# Mutating a nanobody at a helix and strand of FixL

A tryptophan, large and aromatic, sits on a helix at the heart of this site on FixL, a sensor protein from Alphaproteobacteria. Our binder is a 121-residue nanobody. The effects on binding described here may be plausible, but they and the structures are computed rather than measured.

Target sequence: MDGAFYETLVASLPEAVVVSTPDGRIVYVNGALEDLLGYKAAELEGAEIQTLVPRQPGQRADPMKWLTRWAGEGLQNQSRYLDLTGRTKDGLEMPVDVRVSEATFDGEKRFIISVRDHSARRDEMVRTKERHLLMSRILAVAADAIISVDAAQHITFFNLTAEKMFGYSAEEVMGKSLDMLLPDRFRKHHGKEIEDFAKSKQASRFMNERGAVVGLRKDGTEFPVEATITKVTSGGKPTFTAHIREKAVTS

Starting nanobody: QVQLQESGGGLEQPGGSLRLSCATSGVTSSFDGMGWYRQAPGKQRELVATFFTDLGTGYADFVEGRFTISRDNAKNTVYLQMNGLRPEDTAVYYCHAYNVDDDIYLVSEYWGQGTQVTVSS

This is the structural model for those sequences.
């Protein structure tokens, strides 16, 4: 269930994604990565990450050493990016904007590497900000709140970050209506937005596009959030998953 | 002995520019990484920008394209071009350099004494 869920989620993203082992073996790429660099996933799975980086004459570059240091250094709470040169299957070198995060799956460490074409930055300034925001939230699954609901909008999954954000334990909320996480005045509208999304052909939707999204903590505190929902089908049953981040308080 | 010496700090207005320099001495080869960190009063030291020899550069997100790291290998100097300065960029900026072994463990690490950058509010 968990593997199939995340595979469907990442496959639907417009952002190019590579997942690797700590020693640099590619375990997954999505369709956006195939489109960006010209490889098929089957060519890359099991291959070394160095396949995607140019080789420089007279140098023993090990990009995995730098990615490991970048991801694992005591900067885990600082948002940052890498300007690198990527290499397509055809041998073209292109500037890329790379973000690396670390996740653990079944006790094994994984690097989640998002890749964006940097070469068209002037044309993409606004669209890049929107894509980056969505990608950062989805890829930071272990760092962001994840809440899944069934078709009746009852909670089926509630990760540790969601517990901290909303002030409930997963045990307290499992099987209950999503409405408990929303101020009463928003519940009807929010329910309709999910129903409309369920009927659409969209795989995901950024909910803040149409106005502020507000959560309700167990202690009654309202707080602004940014939320993206996705449809995921597992075992023939659709589920809806929200990727939720509390908006920073500006001063 | 390896020494890192920062220069180029100072007082600027919002929207202004500064160029920080870090000269190295006591070294005849390049480092595996060089870069800039900063520390504001009462805050932890944080990455600003770093250069990875033969790989590329990395930046903190707060840079937002305003700062550019570069290197002059002939002079053993790394630079930080800072444009669009904001009051929140006020900090002591430290030059940092390091080497790693084949297993990514730090073999050596060096810090400068820092240069003050102040952006008026």
């Amino acid at each position: 269930m968990d593997g199939a869920f995340y595979e469907t989620l990442v496959a639907s993203l417009p952002e190019a994604v590579v997942v690797s082992t700590p020693d640099g073996r590619i375990v997954y790429v999505n369709g956006a990565l195939e489109d960006l660099l010209g490889y098929k996933a089957a060519e890359l799975e099991g291959a070394e990450i160095q396949t995607l980086v140019p080789r420089q004459p007279g140098q023993r570059a090990d990009p995995m050493k730098w990615l490991t240091r970048w991801a694992g250094e005591g900067l885990q709470n600082q948002s940052r990016y890498l300007d690198l040169t990527g290499r397509t299957k055809d041998g073209l070198e292109m500037p890329v904007d790379v973000r690396v995060s670390e996740a653990t799956f079944d006790g094994e460490k994984r690097f989640i590497i998002s890749v964006r074409d940097h070469s068209a930055r002037r044309d993409e300034m606004v669209r890049t900000k929107e894509r980056h925001l969505l990608m950062s939230r989805i890829l930071a699954v272990a760092a962001d709140a994840i809440i899944s609901v069934d078709a009746a909008q009852h909670i089926t999954f509630f990760n540790l970050t969601a517990e901290k954000m909303f002030g409930y334990s997963a045990e307290e909320v499992m099987g209950k209506s999503l409405d408990m996480l929303l101020p009463d005045r928003f519940r009807k509208h929010h329910g309709k937005e999910i129903e409309d999304f369920a009927k659409s052909k969209q795989a995901s939707r950024f909910m803040n596009e149409r106005g502020a999204v507000v959560g309700l903590r167990k202690d009654g505190t309202e707080f602004p959030v940014e939320a993206t929902i996705t449809k995921v089908t597992s075992g023939g049953k659709p589920t809806f998953t929200a990727h939720i981040r509390e908006k920073a308080v500006t001063s | 002995q390896v020494q890192l010496q920062e220069s180029g700090g100072g007082l600027e207005q919002p929207g202004g520019s500064l160029r920080l320099s870090c000269a190295t001495s006591g070294v005849t080869s390049s480092f595996d990484g060089m870069g800039w960190y900063r520390q504001a009063p009462g805050k932890q030291r944080e990455l600003v920008a770093t250069f990875f020899t033969d790989l590329g550069t990395g930046y903190a997100d707060f840079v937002e394209g305003r700062f550019t790291i570069s290197r002059d290998n002939a002079k053993n100097t790394v630079y930080l071009q800072m444009n669009g300065l904001r009051p929140e960029d006020t900090a002591v900026y430290y030059c940092h350099a390091y080497n790693v072994d084949d297993d990514i463990y730090l073999v050596s690490e060096y810090w400068g004494q820092g240069t003050q950058v102040t952006v008026s509010s």

Numbering runs sequentially along each chain, without an antibody scheme.

That tryptophan is the target's Trp70. It touches the binder's framework residue Leu47 and CDR2 residues Thr50 and Phe52. Nearby, binder Thr57, Tyr59 and Asp61 form backbone hydrogen bonds with target Asp83, Tyr81 and Ser79, like neighboring strands in a sheet. CDR3 reaches the helix at target Lys65, Thr68 and Arg69.

Each design is compared with the current lead, initially the starting nanobody.

## Tyr59 to His

Changing CDR2's Tyr59 to His is computed to be strongly unfavorable. Tyrosine lies against target Tyr81 and shares a backbone hydrogen bond with it, whereas the mutant cannot be placed reliably. Histidine can still make that bond, so its smaller, more polar ring is the likelier problem.

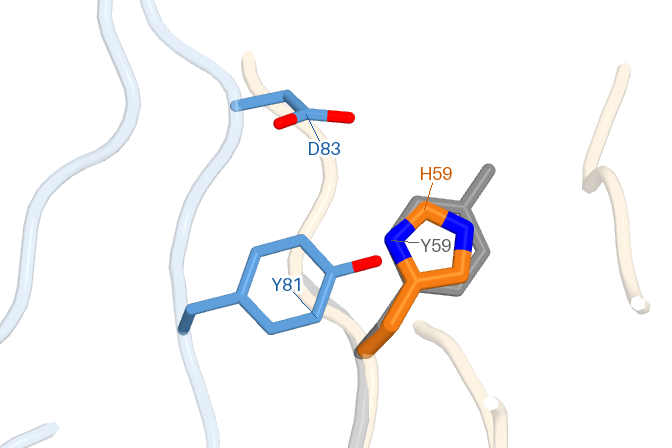
Tyr59 to His, overlaid on the earlier pose near target Tyr81 and Asp83, with the old side chain gray, the new one orange and target residues blue. Here and below, any dashes link polar atoms that lie close in one sampled model; the text goes by what most predictions agree on, which may be fewer bonds.

## Thr53 to Ser

Thr53 to Ser, also in CDR2, is computed to be highly unfavorable. Threonine has no consistent target contact, yet the mutant has no dependable binding pose. The contacts do not explain this, though the lost methyl group might support the loop's shape.

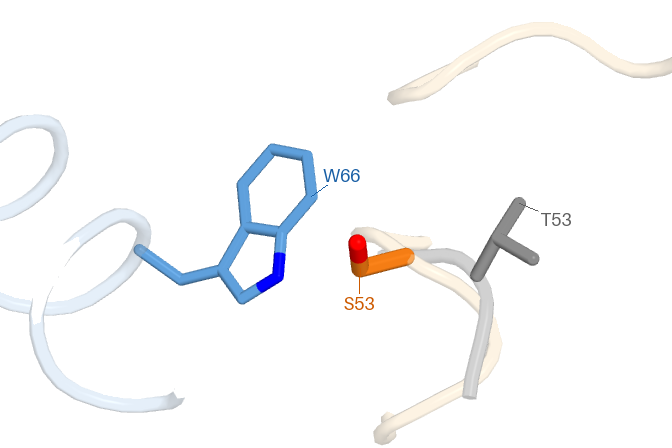
Thr53 to Ser, overlaid on the earlier pose near target Trp66.

## Leu55 to Phe

Replacing CDR2's Leu55 with Phe is computed to be strongly favorable, and this design becomes the current lead. Leucine touches target Trp66 and Leu84. Phenylalanine keeps both and reaches Pro63 and Leu67, suggesting that its broad ring fills this hydrophobic patch better.

Among other shifts, the salt bridge to target Lys65 passes from binder Asp102 to Asp103, and binder Tyr98 leaves target Arg69.

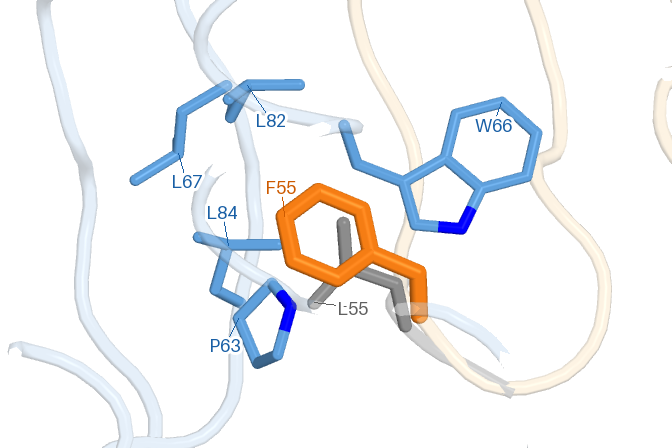
Leu55 to Phe beside target Pro63, Trp66, Leu67 and Leu84.

## Phe52 to Pro

For Phe52 to Pro, the computed effect is very unfavorable. This CDR2 phenylalanine joins target Trp66 and Trp70 on the helix to Leu82 on the strand. With proline, no convincing complex emerges; it probably cannot span that surface and may distort the backbone.

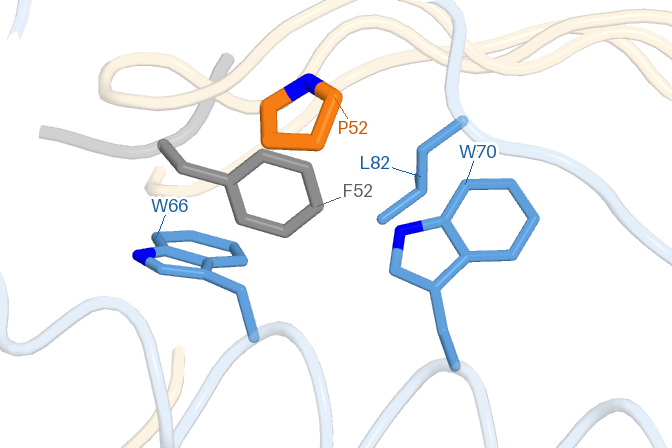
Phe52 to Pro beside target Trp66, Trp70 and Leu82.

## Tyr59 to Pro

Tyr59 to Pro is computed to be severely unfavorable. In the current lead, tyrosine rests against target Tyr81 and Asp83 and retains its backbone bond to Tyr81. The mutant's placement is uncertain. Like histidine, proline gives up the large ring, and it also lacks the backbone NH used in strand pairing.

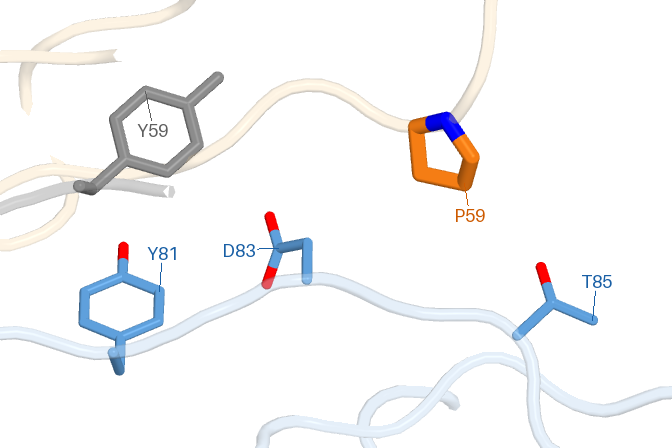
Tyr59 to Pro, overlaid on the earlier pose near target Tyr81 and Asp83.

## Phe52 to His

Putting His in place of Phe52 is computed to be strongly unfavorable. No reliable pose replaces the contacts with target Trp66, Trp70 and Leu82. Taken with proline, this suggests that the position needs a large nonpolar surface, which a small polar ring cannot supply.

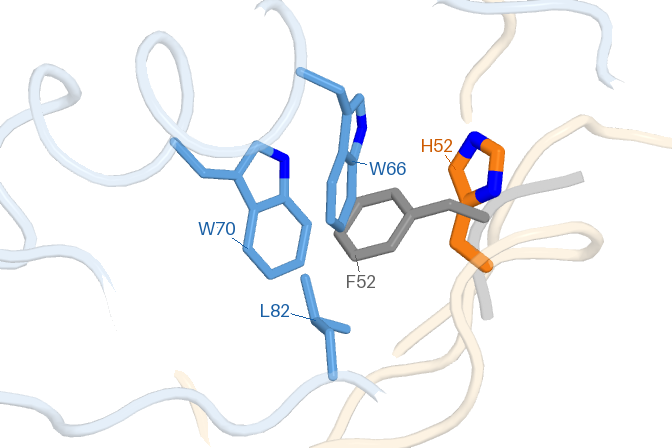
Phe52 to His beside target Trp66, Trp70 and Leu82.

## Gly58 to Ile

The mutation of Gly58 to Ile is computed to be highly unfavorable. This CDR2 glycine lies within the paired strand, just grazing target Trp70, Tyr81 and Leu82. The mutant finds no clear docking position, perhaps because a branched side chain crowds the closely apposed chains.

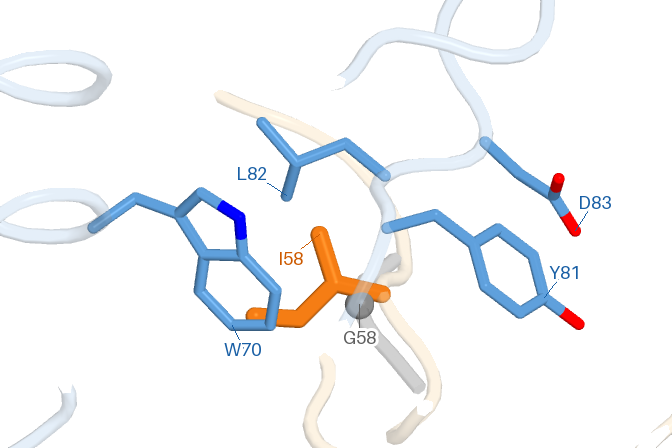
Gly58 to Ile, overlaid on the earlier pose near target Trp70, Tyr81 and Leu82.

## Gly56 to Lys

With Gly56 changed to Lys, the computed result is very unfavorable. Glycine, in CDR2, only brushes target Asp83 and Leu84. Although lysine could in principle pair with that aspartate, no trustworthy pose appears. The loop may need glycine's small size or unusual backbone freedom.

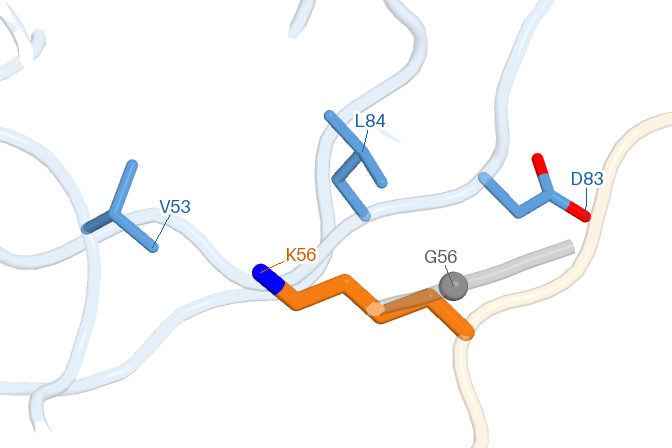
Gly56 to Lys, overlaid on the earlier pose near target Asp83 and Leu84.

## Thr50 to Lys

Thr50 to Lys is computed to be unfavorable. This CDR2 threonine sits against target Trp70; lysine gives up that contact and brings a positive charge near target Arg69, where repulsion is likely. Binder Asp102 and Asp103 also lose their polar bonds to target Lys65, and new contacts elsewhere on the helix apparently do not compensate.

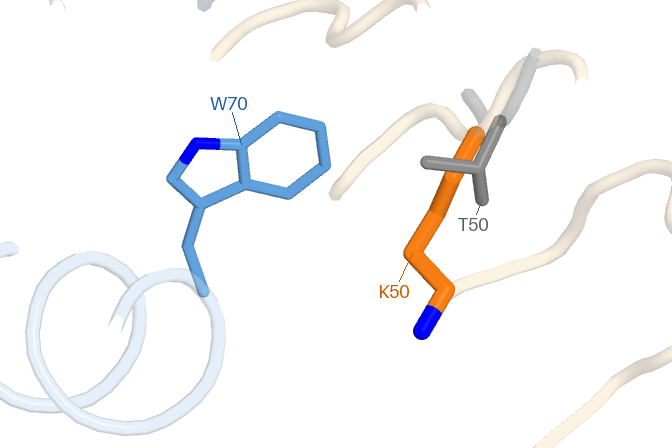
Thr50 to Lys beside target Trp70.

## Ile104 to Gly

In CDR3, Ile104 to Gly is computed to be favorable, so it joins Phe55 in the current lead. Isoleucine contacts target Ala61, Lys65, Trp66 and Arg69, while glycine merely skims Lys65, Thr68 and Arg69.

Removing bulk may let the binder settle differently. Its Asp32 now meets target Trp66, Glu46 meets Leu75, and Tyr98 moves from Trp66 to Arg69. These gains seem to outweigh the losses, which include Phe55's contact with target Leu67 and Asp102's backbone bond to target Lys65.

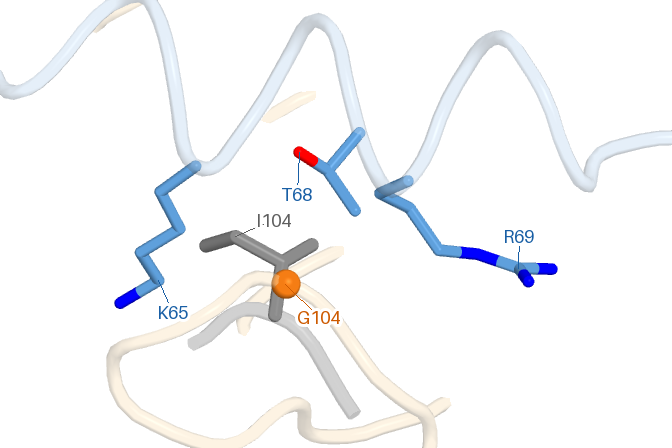
Ile104 to Gly, with the old binder overlaid on the new pose near target Lys65, Thr68 and Arg69.

## Asp102 to Glu

Asp102 to Glu, in CDR3, is computed to be neutral and is not kept. Aspartate makes only glancing contact with target Asp62 and Lys65, and glutamate only with Lys65. Lengthening so loosely engaged a side chain, with its charge preserved, seems to matter little.

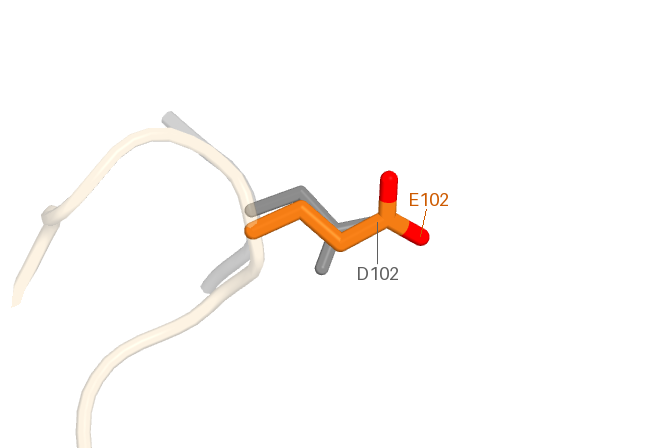
Asp102 to Glu, with no target residue close enough to be drawn.

## Thr57 to Ala

The computed effect of Thr57 to Ala is negligible, and the current lead stands. Both residues make the same backbone hydrogen bond from CDR2 to target Asp83. This position appears to contribute through its main chain, leaving threonine's hydroxyl and methyl groups dispensable.

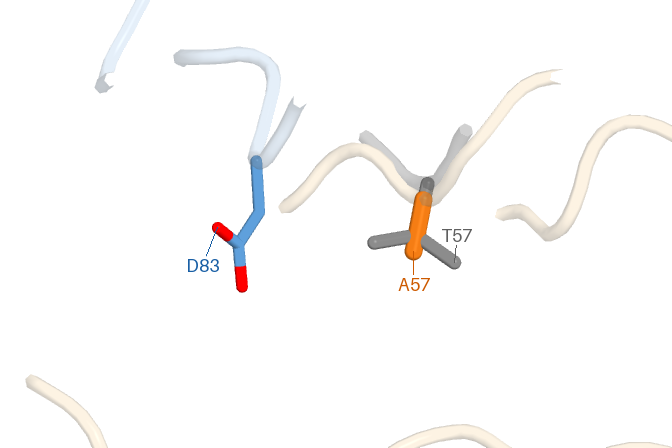
Thr57 to Ala beside target Asp83.

## Leu106 to Glu

Swapping CDR3's Leu106 for Glu is computed to be about neutral, so leucine stays. Its nonpolar contact with target Arg69 gives way to a salt bridge. Such a pair can bring little net gain, since both charges must shed some water to form it.

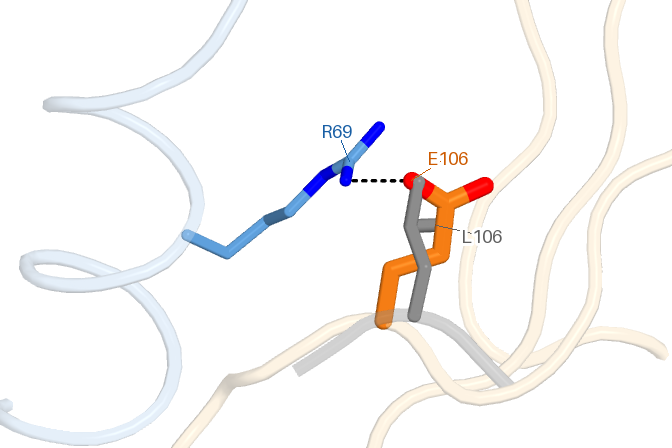
Leu106 to Glu beside target Arg69.

## Gly58 to Gln

Gly58 to Gln is computed to be strongly unfavorable. Glycine fits lightly beside target Trp70, Tyr81 and Leu82, but the mutant cannot be positioned with any certainty. Glutamine is polar and flexible, unlike isoleucine, so added bulk is the probable shared cause.

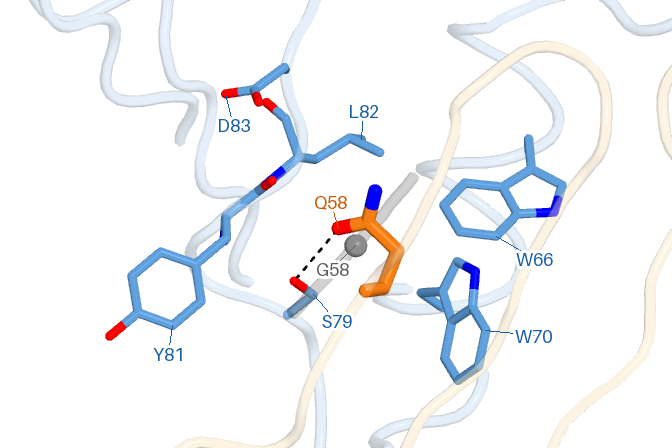
Gly58 to Gln beside target Trp70, Tyr81 and Leu82.

## Gly58 to Leu

Leu in place of Gly58 is computed to be unfavorable. Leucine turns glycine's light contacts into fuller ones with target Trp70, Tyr81 and Leu82, and adds Arg80. However, binder Leu47 loses target Trp70, and binder Glu46 loses target Leu75. Even when accommodated, a side chain here appears to displace its neighbors.

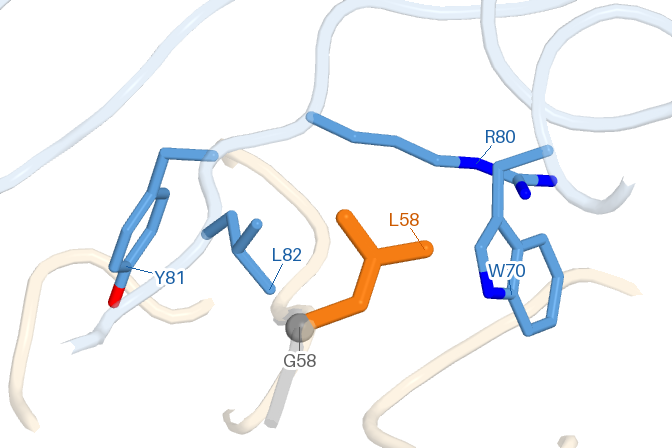
Gly58 to Leu beside target Trp70, Arg80, Tyr81 and Leu82.

## Leu106 to Met

Leu106 to Met is computed to make no appreciable difference and is not carried forward. Methionine has a looser contact with target Arg69 than leucine does. Together with glutamate, it suggests that this position tolerates varied chemistry.

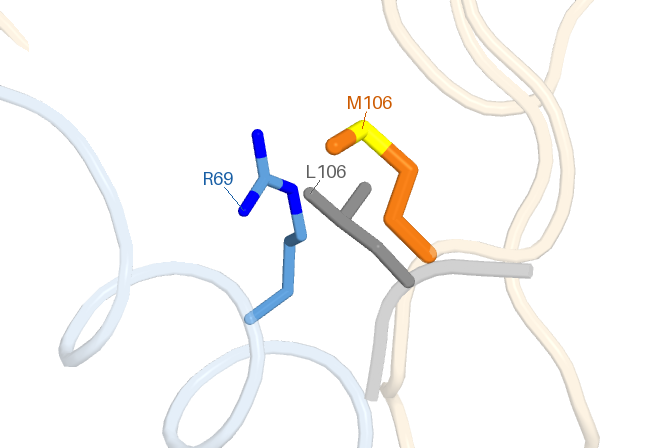
Leu106 to Met beside target Arg69.

## The final design

The best design overall carries Leu55 to Phe and Ile104 to Gly. It is computed to be far more favorable than the starting nanobody, although confidence in its modelled interface is moderate.

Final nanobody: QVQLQESGGGLEQPGGSLRLSCATSGVTSSFDGMGWYRQAPGKQRELVATFFTDFGTGYADFVEGRFTISRDNAKNTVYLQMNGLRPEDTAVYYCHAYNVDDDGYLVSEYWGQGTQVTVSS

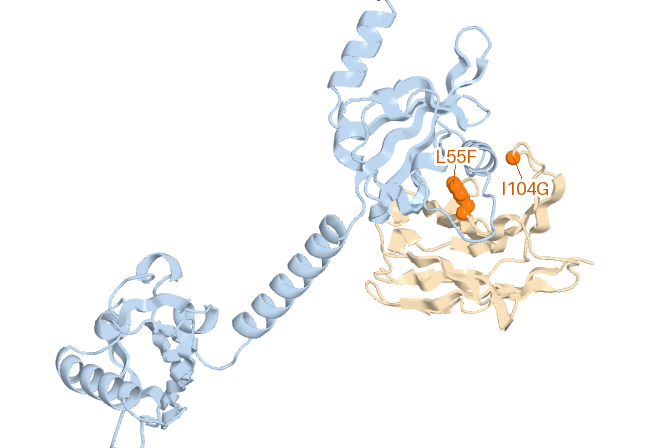
The final complex, with the target pale blue, the binder pale orange and side chains that differ from the start as orange spheres.

## What this target wants from a binder

The predictions favor large hydrophobic rings in CDR2: Phe52 against target Trp66, Trp70 and Leu82, and Phe55 against target Pro63, Trp66 and Leu84. They also favor Tyr59 beside target Tyr81, within a strand paired through the backbones of binder positions 57, 59 and 61. Alanine suffices at 57. Binder Leu47 against target Trp70 and binder Asp61's salt bridge to target Arg99 persist, but neither binder residue is varied.

Small residues are preferred elsewhere, with glycine at binder positions 56, 58 and 104, and threonine at 50 and 53. Positions 102 and 106 accept the substitutions tried without predicted gain. The models argue against histidine or proline at 52 and 59, bulk at 58, serine at 53, lysine at 56, and a positive charge at 50 near the target's Arg69.